Designing a minibinder against a Bacillales DUF1259 domain-containing protein

An isoleucine on a strand of this Bacillales DUF1259 domain-containing protein sits where the starting binder's first strand and first helix both meet the target. The binder's strand pairs with that target strand, while its helix covers the hydrophobic surface alongside.

Target sequence: MNHGVCSVSIKRNLRVAIQGRPSRGVGMEEIMFESLDQNGIALNMAEVAILPEEVPLFTKKLVDQGIIISALHNHWIFTEPNILYIHFQSVEPPLTFAKKTAAALSVLR

Starting binder: SPGDYYVILDKKSASETEIRIFLEVVLEMSPFLSDEAIRTVRRLQRMSFKDVKAAFDKGPIVLPGRPVAAN

All structures and binding effects here are computed, and experiments would be needed to confirm them. Each mutant is compared with the parent sequence, the best design so far, and its mutations carry forward only if it outperforms that parent.

What do D4->Y in the binder's opening loop and E18->H and M29->V in its first helix do?

Prediction: This mutant underperforms in silico. Y4 trades a salt bridge with target R24 for contacts that include a hydrogen bond to target E29, and H18 moves from target H3 to nearby residues. V29 keeps target I10 but loses I31 and A102, possibly leaving a gap.

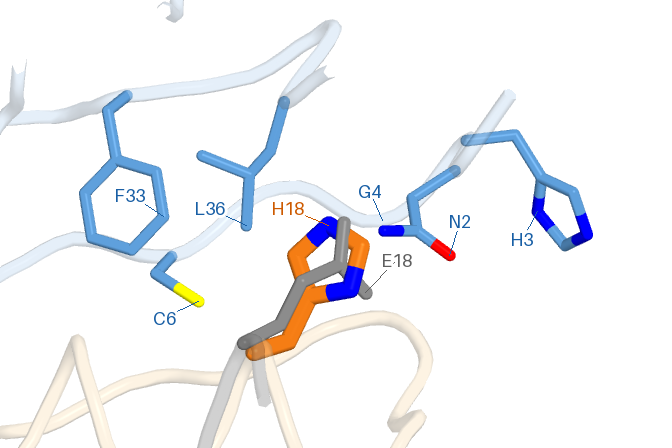
E18->H near target N2, H3, C6 and L36, with the old side chain gray, the new orange and target residues blue. Each close-up shows one of several predicted models, with close polar atoms joined by dashes; the discussion ignores those that don't recur across predictions.

How does F22->D in the helix fare with V68->L in the tail?

Prediction: It is predicted to bind worse. F22 lies against target C6, S7, V8 and F33, which aspartate only grazes, while L68 still meets target N13. A charge probably suits the largely hydrophobic patch poorly.

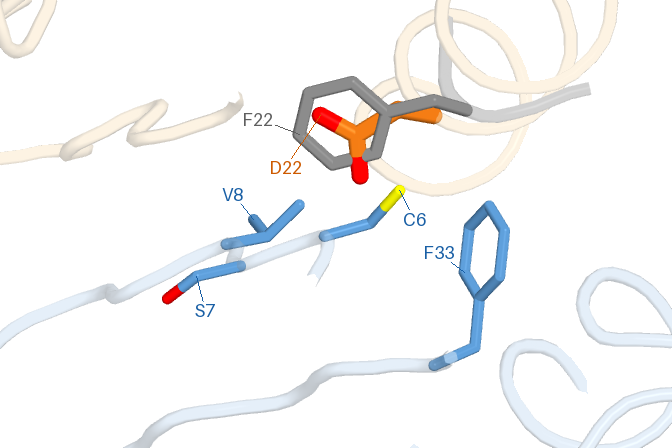
F22->D beside target C6, S7, V8 and F33.

What about E28->K in the helix and L33->P just beyond it?

Prediction: Modelled binding is far worse. K28 retains target L95, A98 and K99, but P33 lets go of target I10. The binder shifts and its strand pairs with different target residues. Either the charge reversal or proline's rigidity could be responsible.

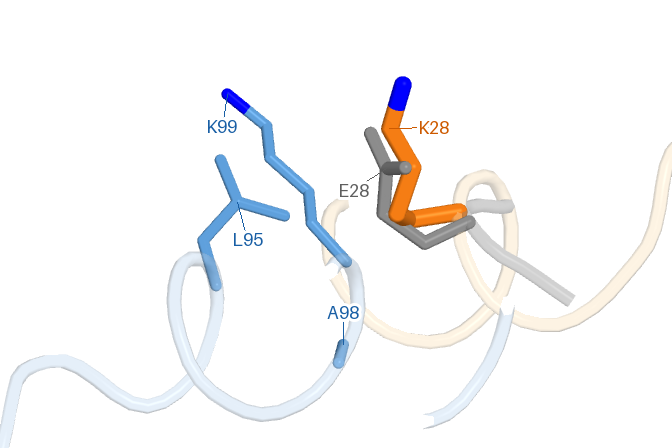
E28->K against target L95, A98 and K99.

What follows from combining D4->Q, I8->S in the strand, and F22->W?

Prediction: The combination underperforms in silico. Q4 loses the salt bridge to target R24, and S8 the backbone pairing with target S9. W22 covers the same patch as phenylalanine and hydrogen bonds to the backbone of target S7, but the binder moves, perhaps partly to accommodate the larger ring.

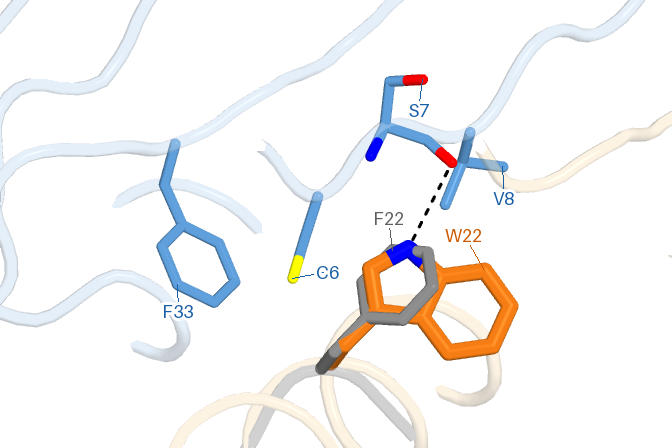
F22->W beside target C6, S7, V8 and F33.

How does the helix take T17->W and E28->D?

Prediction: The mutant is predicted to bind far worse. W17 reaches target L36, D37, Q38 and G40, yet D28 keeps only target K99, losing L95 and A98. Aspartate may be too short here, though tryptophan's bulk could also contribute.

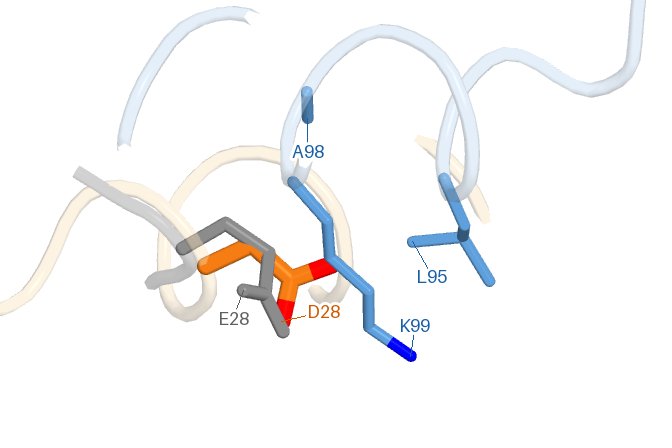
E28->D against target L95, A98 and K99.

What does E18->N do alone?

Prediction: It underperforms in silico. N18 touches target N2 instead of H3, and elsewhere the salt bridge from binder D4 to target R24 disappears. Glutamate's length or charge may help seat the binder.

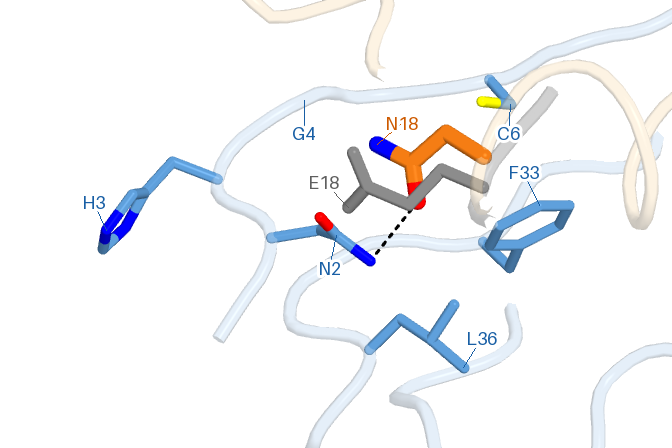
E18->N near target N2, H3 and G4.

What happens with S15->V in a loop and V25->L in the helix?

Prediction: Computed binding is about the same. V15 meets target N2, while L25 exchanges target L95 for F33 and keeps P94 and A98. One hydrophobic contact seems to replace another.

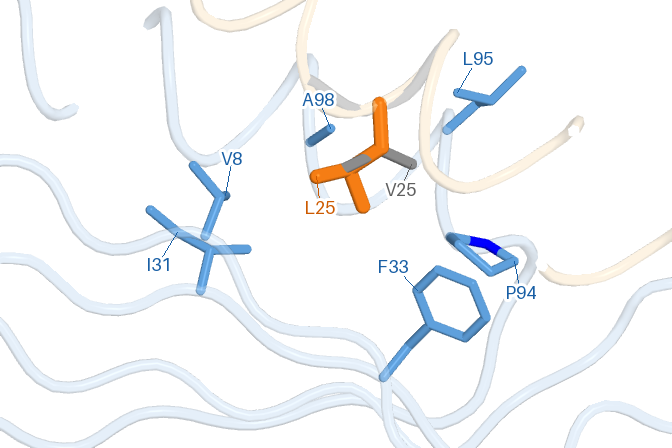
V25->L among target F33, P94, L95 and A98.

How do the helix mutations E24->V and F32->M fare?

Prediction: They underperform by a wide margin in silico. V24 settles against target L95, which binder V25 loses. M32 keeps target I10 but gives up A102 and L105, suggesting that a ring covers this surface better, although neither mutation is tested alone.

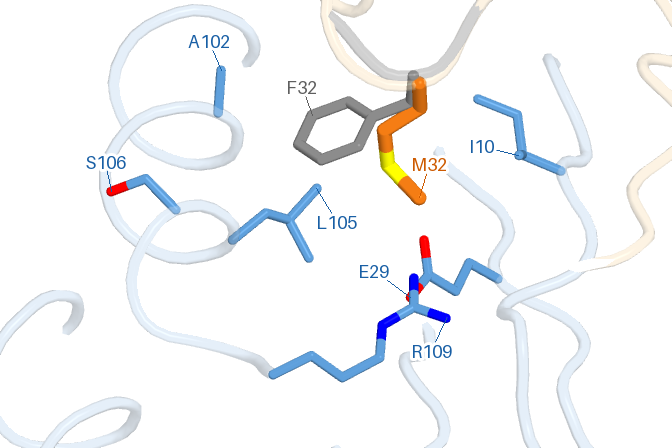
F32->M near target I10, A102 and L105.

What is the effect of F22->T alone?

Prediction: Binding is predicted to be worse. Threonine scarcely reaches target C6, V8 and F33, all of which phenylalanine rests on. This isolated change supports the idea that the patch needs a sizeable hydrophobic group.

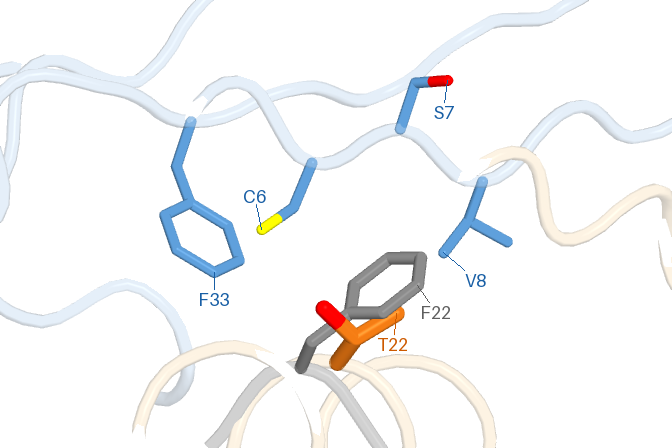
F22->T beside target C6, V8 and F33.

What about D10->K in the strand with M29->F in the helix?

Prediction: This mutant is predicted to bind better and becomes the parent sequence. K10 preserves the backbone pairing with target S7. F29 keeps target I10, I31 and A102 and adds A98, T101 and L105. Fuller packing may help, but so may the altered charge.

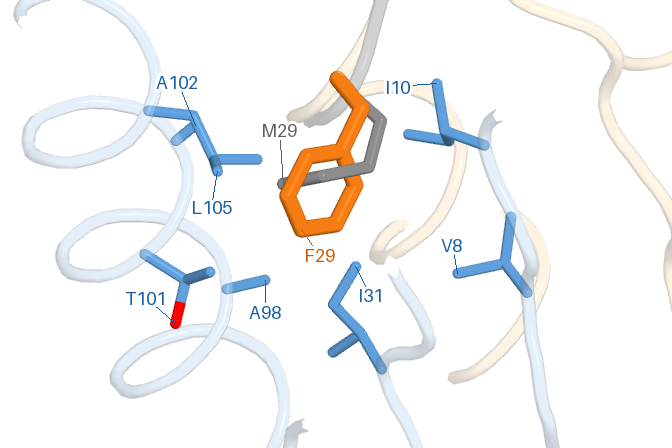
M29->F among target I10, I31, A98, T101, A102 and L105.

What do L9->S in the strand and I21->L in the helix change?

Prediction: The mutant is level with its parent in silico. Binder position 9 exchanges packing against target V8 for a backbone hydrogen bond to target S7. L21 covers target F33, L36 and P94, as the similarly hydrophobic isoleucine does.

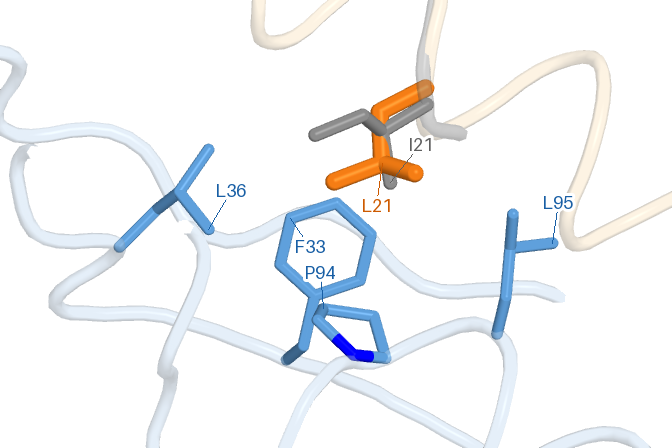
I21->L beside target F33, L36 and P94.

How does F32->Y compare?

Prediction: Expected binding hardly changes. The ring keeps target L105 and trades A102, S106 and R109 for I10, adding a hydrogen bond to the backbone of target L105. Either aromatic residue appears acceptable.

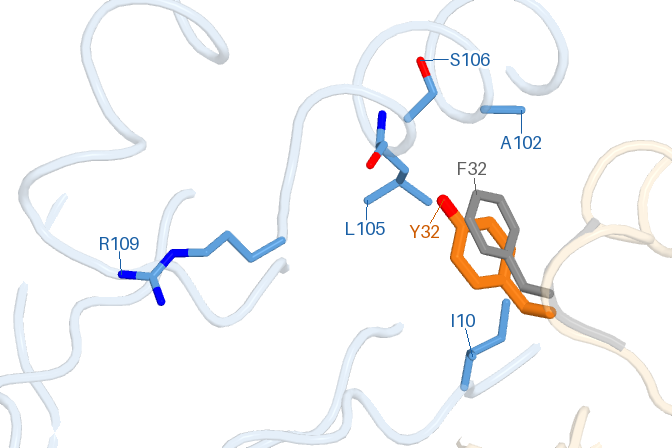
F32->Y near target I10, A102, L105, S106 and R109.

What comes of K12->R and S13->D around the strand's end, together with V68->R?

Prediction: The mutant outperforms its parent in silico, and all three mutations carry forward. Binder R12 keeps the backbone pairing with target V5, and D13 remains peripheral. R68, where valine only brushes target N13, forms a salt bridge with target E29 and touches target R109, despite the like charge of target R12 nearby. These tail contacts are a plausible but unisolated cause.

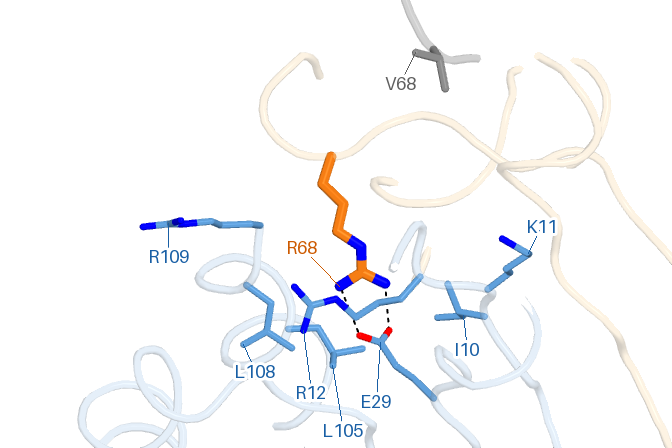
V68->R near target R12, E29 and R109, with the old binder overlaid on the new pose.

What does K11->T do in the strand?

Prediction: It is predicted to bind better and joins the parent sequence. Both residues rest against target C6, so contacts do not explain the gain. Threonine's general preference for strands might.

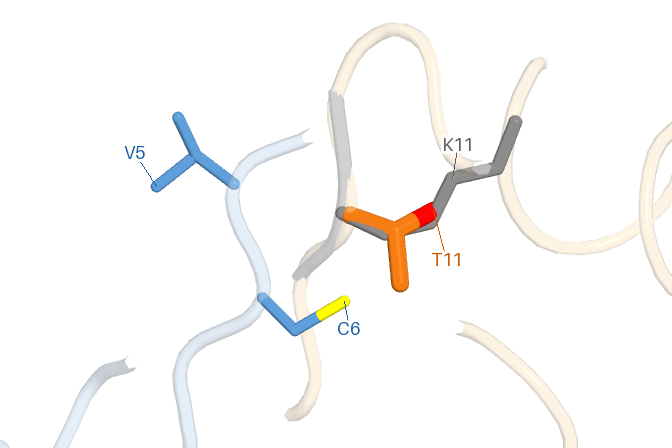
K11->T beside target V5 and C6.

What happens when F29->M restores methionine?

Prediction: The two perform alike in silico, so F29 stays. M29 holds target I10, A98 and A102 but loses V8, I31, T101 and L105. The ring's wider reach thus seems dispensable in this parent, which cautions against crediting it with the earlier gain.

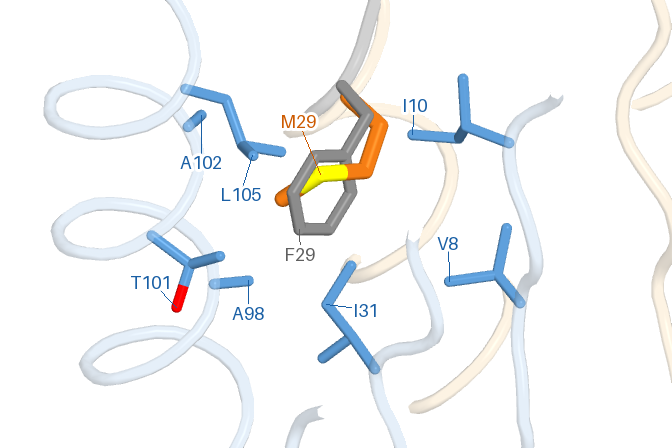
F29->M among target I10, I31, A98, A102 and L105.

How do Y6->D and I8->V in the strand fare with R39->K in the second helix?

Prediction: Modelled binding is essentially unchanged. Binder positions 6 and 8 keep their backbone bonds to target K11 and S9, though D6 loses tyrosine's packing against target K11 and M28. Position 39 makes no lasting contact either way.

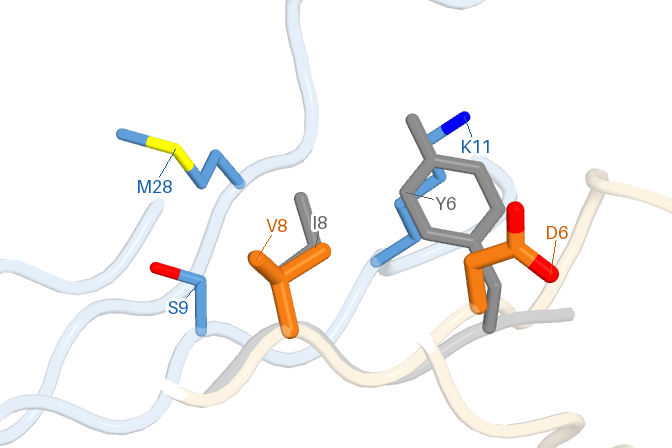
Y6->D and I8->V beside target S9, K11 and M28.

And what of Y6->F, R12->L and F32->Y?

Prediction: This mutant roughly matches its parent in silico. F6 still lies against target K11 and M28, and L12 still pairs with target V5 through its backbone, which may explain the tolerance. Y32 keeps target I10 and L105 and hydrogen bonds to the backbone of target S106.

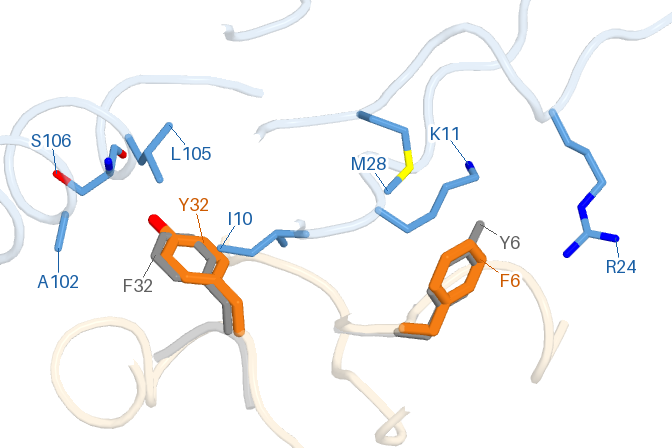
Y6->F and F32->Y with target I10, K11, M28, L105 and S106.

What does reversing a tail charge with R68->D do?

Prediction: Computed binding stays about level, so R68 remains. Aspartate gives up the salt bridge to target E29 and forms one with target R109. This surface of mixed charge apparently offers a partner for either sign.

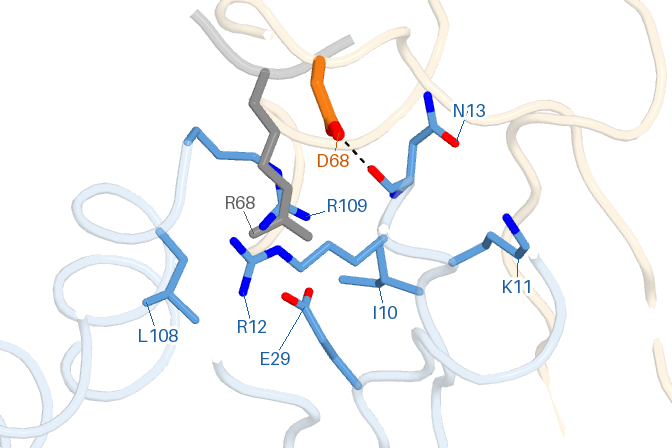
R68->D near target R12, E29 and R109.

The best design overall carries D10->K, K11->T, K12->R, S13->D, M29->F and V68->R. It is predicted to bind far better than the start, with a confidently modelled interface.

Final binder: SPGDYYVILKTRDASETEIRIFLEVVLEFSPFLSDEAIRTVRRLQRMSFKDVKAAFDKGPIVLPGRPRAAN

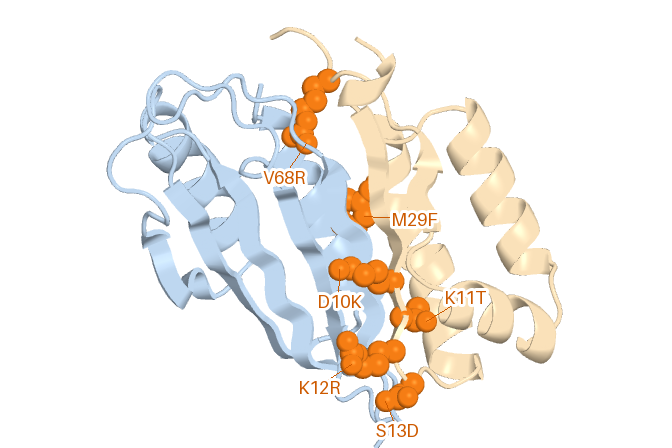
The final complex, with the target pale blue, the binder pale orange and side chains that differ from the start as orange spheres.

What does this target want from a binder?

The predictions favor a strand whose positions 6, 8, 10 and 12 pair through the backbone with target K11, S9, S7 and V5. Several side chains fit there, while binder position 11 prefers threonine to lysine. On the binder's helix, they favor aliphatic residues at 21 and 25, phenylalanine at 22, phenylalanine or methionine at 29, and an aromatic ring at 32, together covering target V8, I10, F33 and the neighboring helix. Glutamate is the best supported choice at binder positions 18 and 28, and either arginine or aspartate serves at 68.

The predictions argue against threonine at binder position 22 and asparagine at 18. With less certainty, since these appear only in combinations, they also disfavor aspartate or tryptophan at 22, lysine or aspartate at 28, valine at 29, methionine at 32 and proline at 33.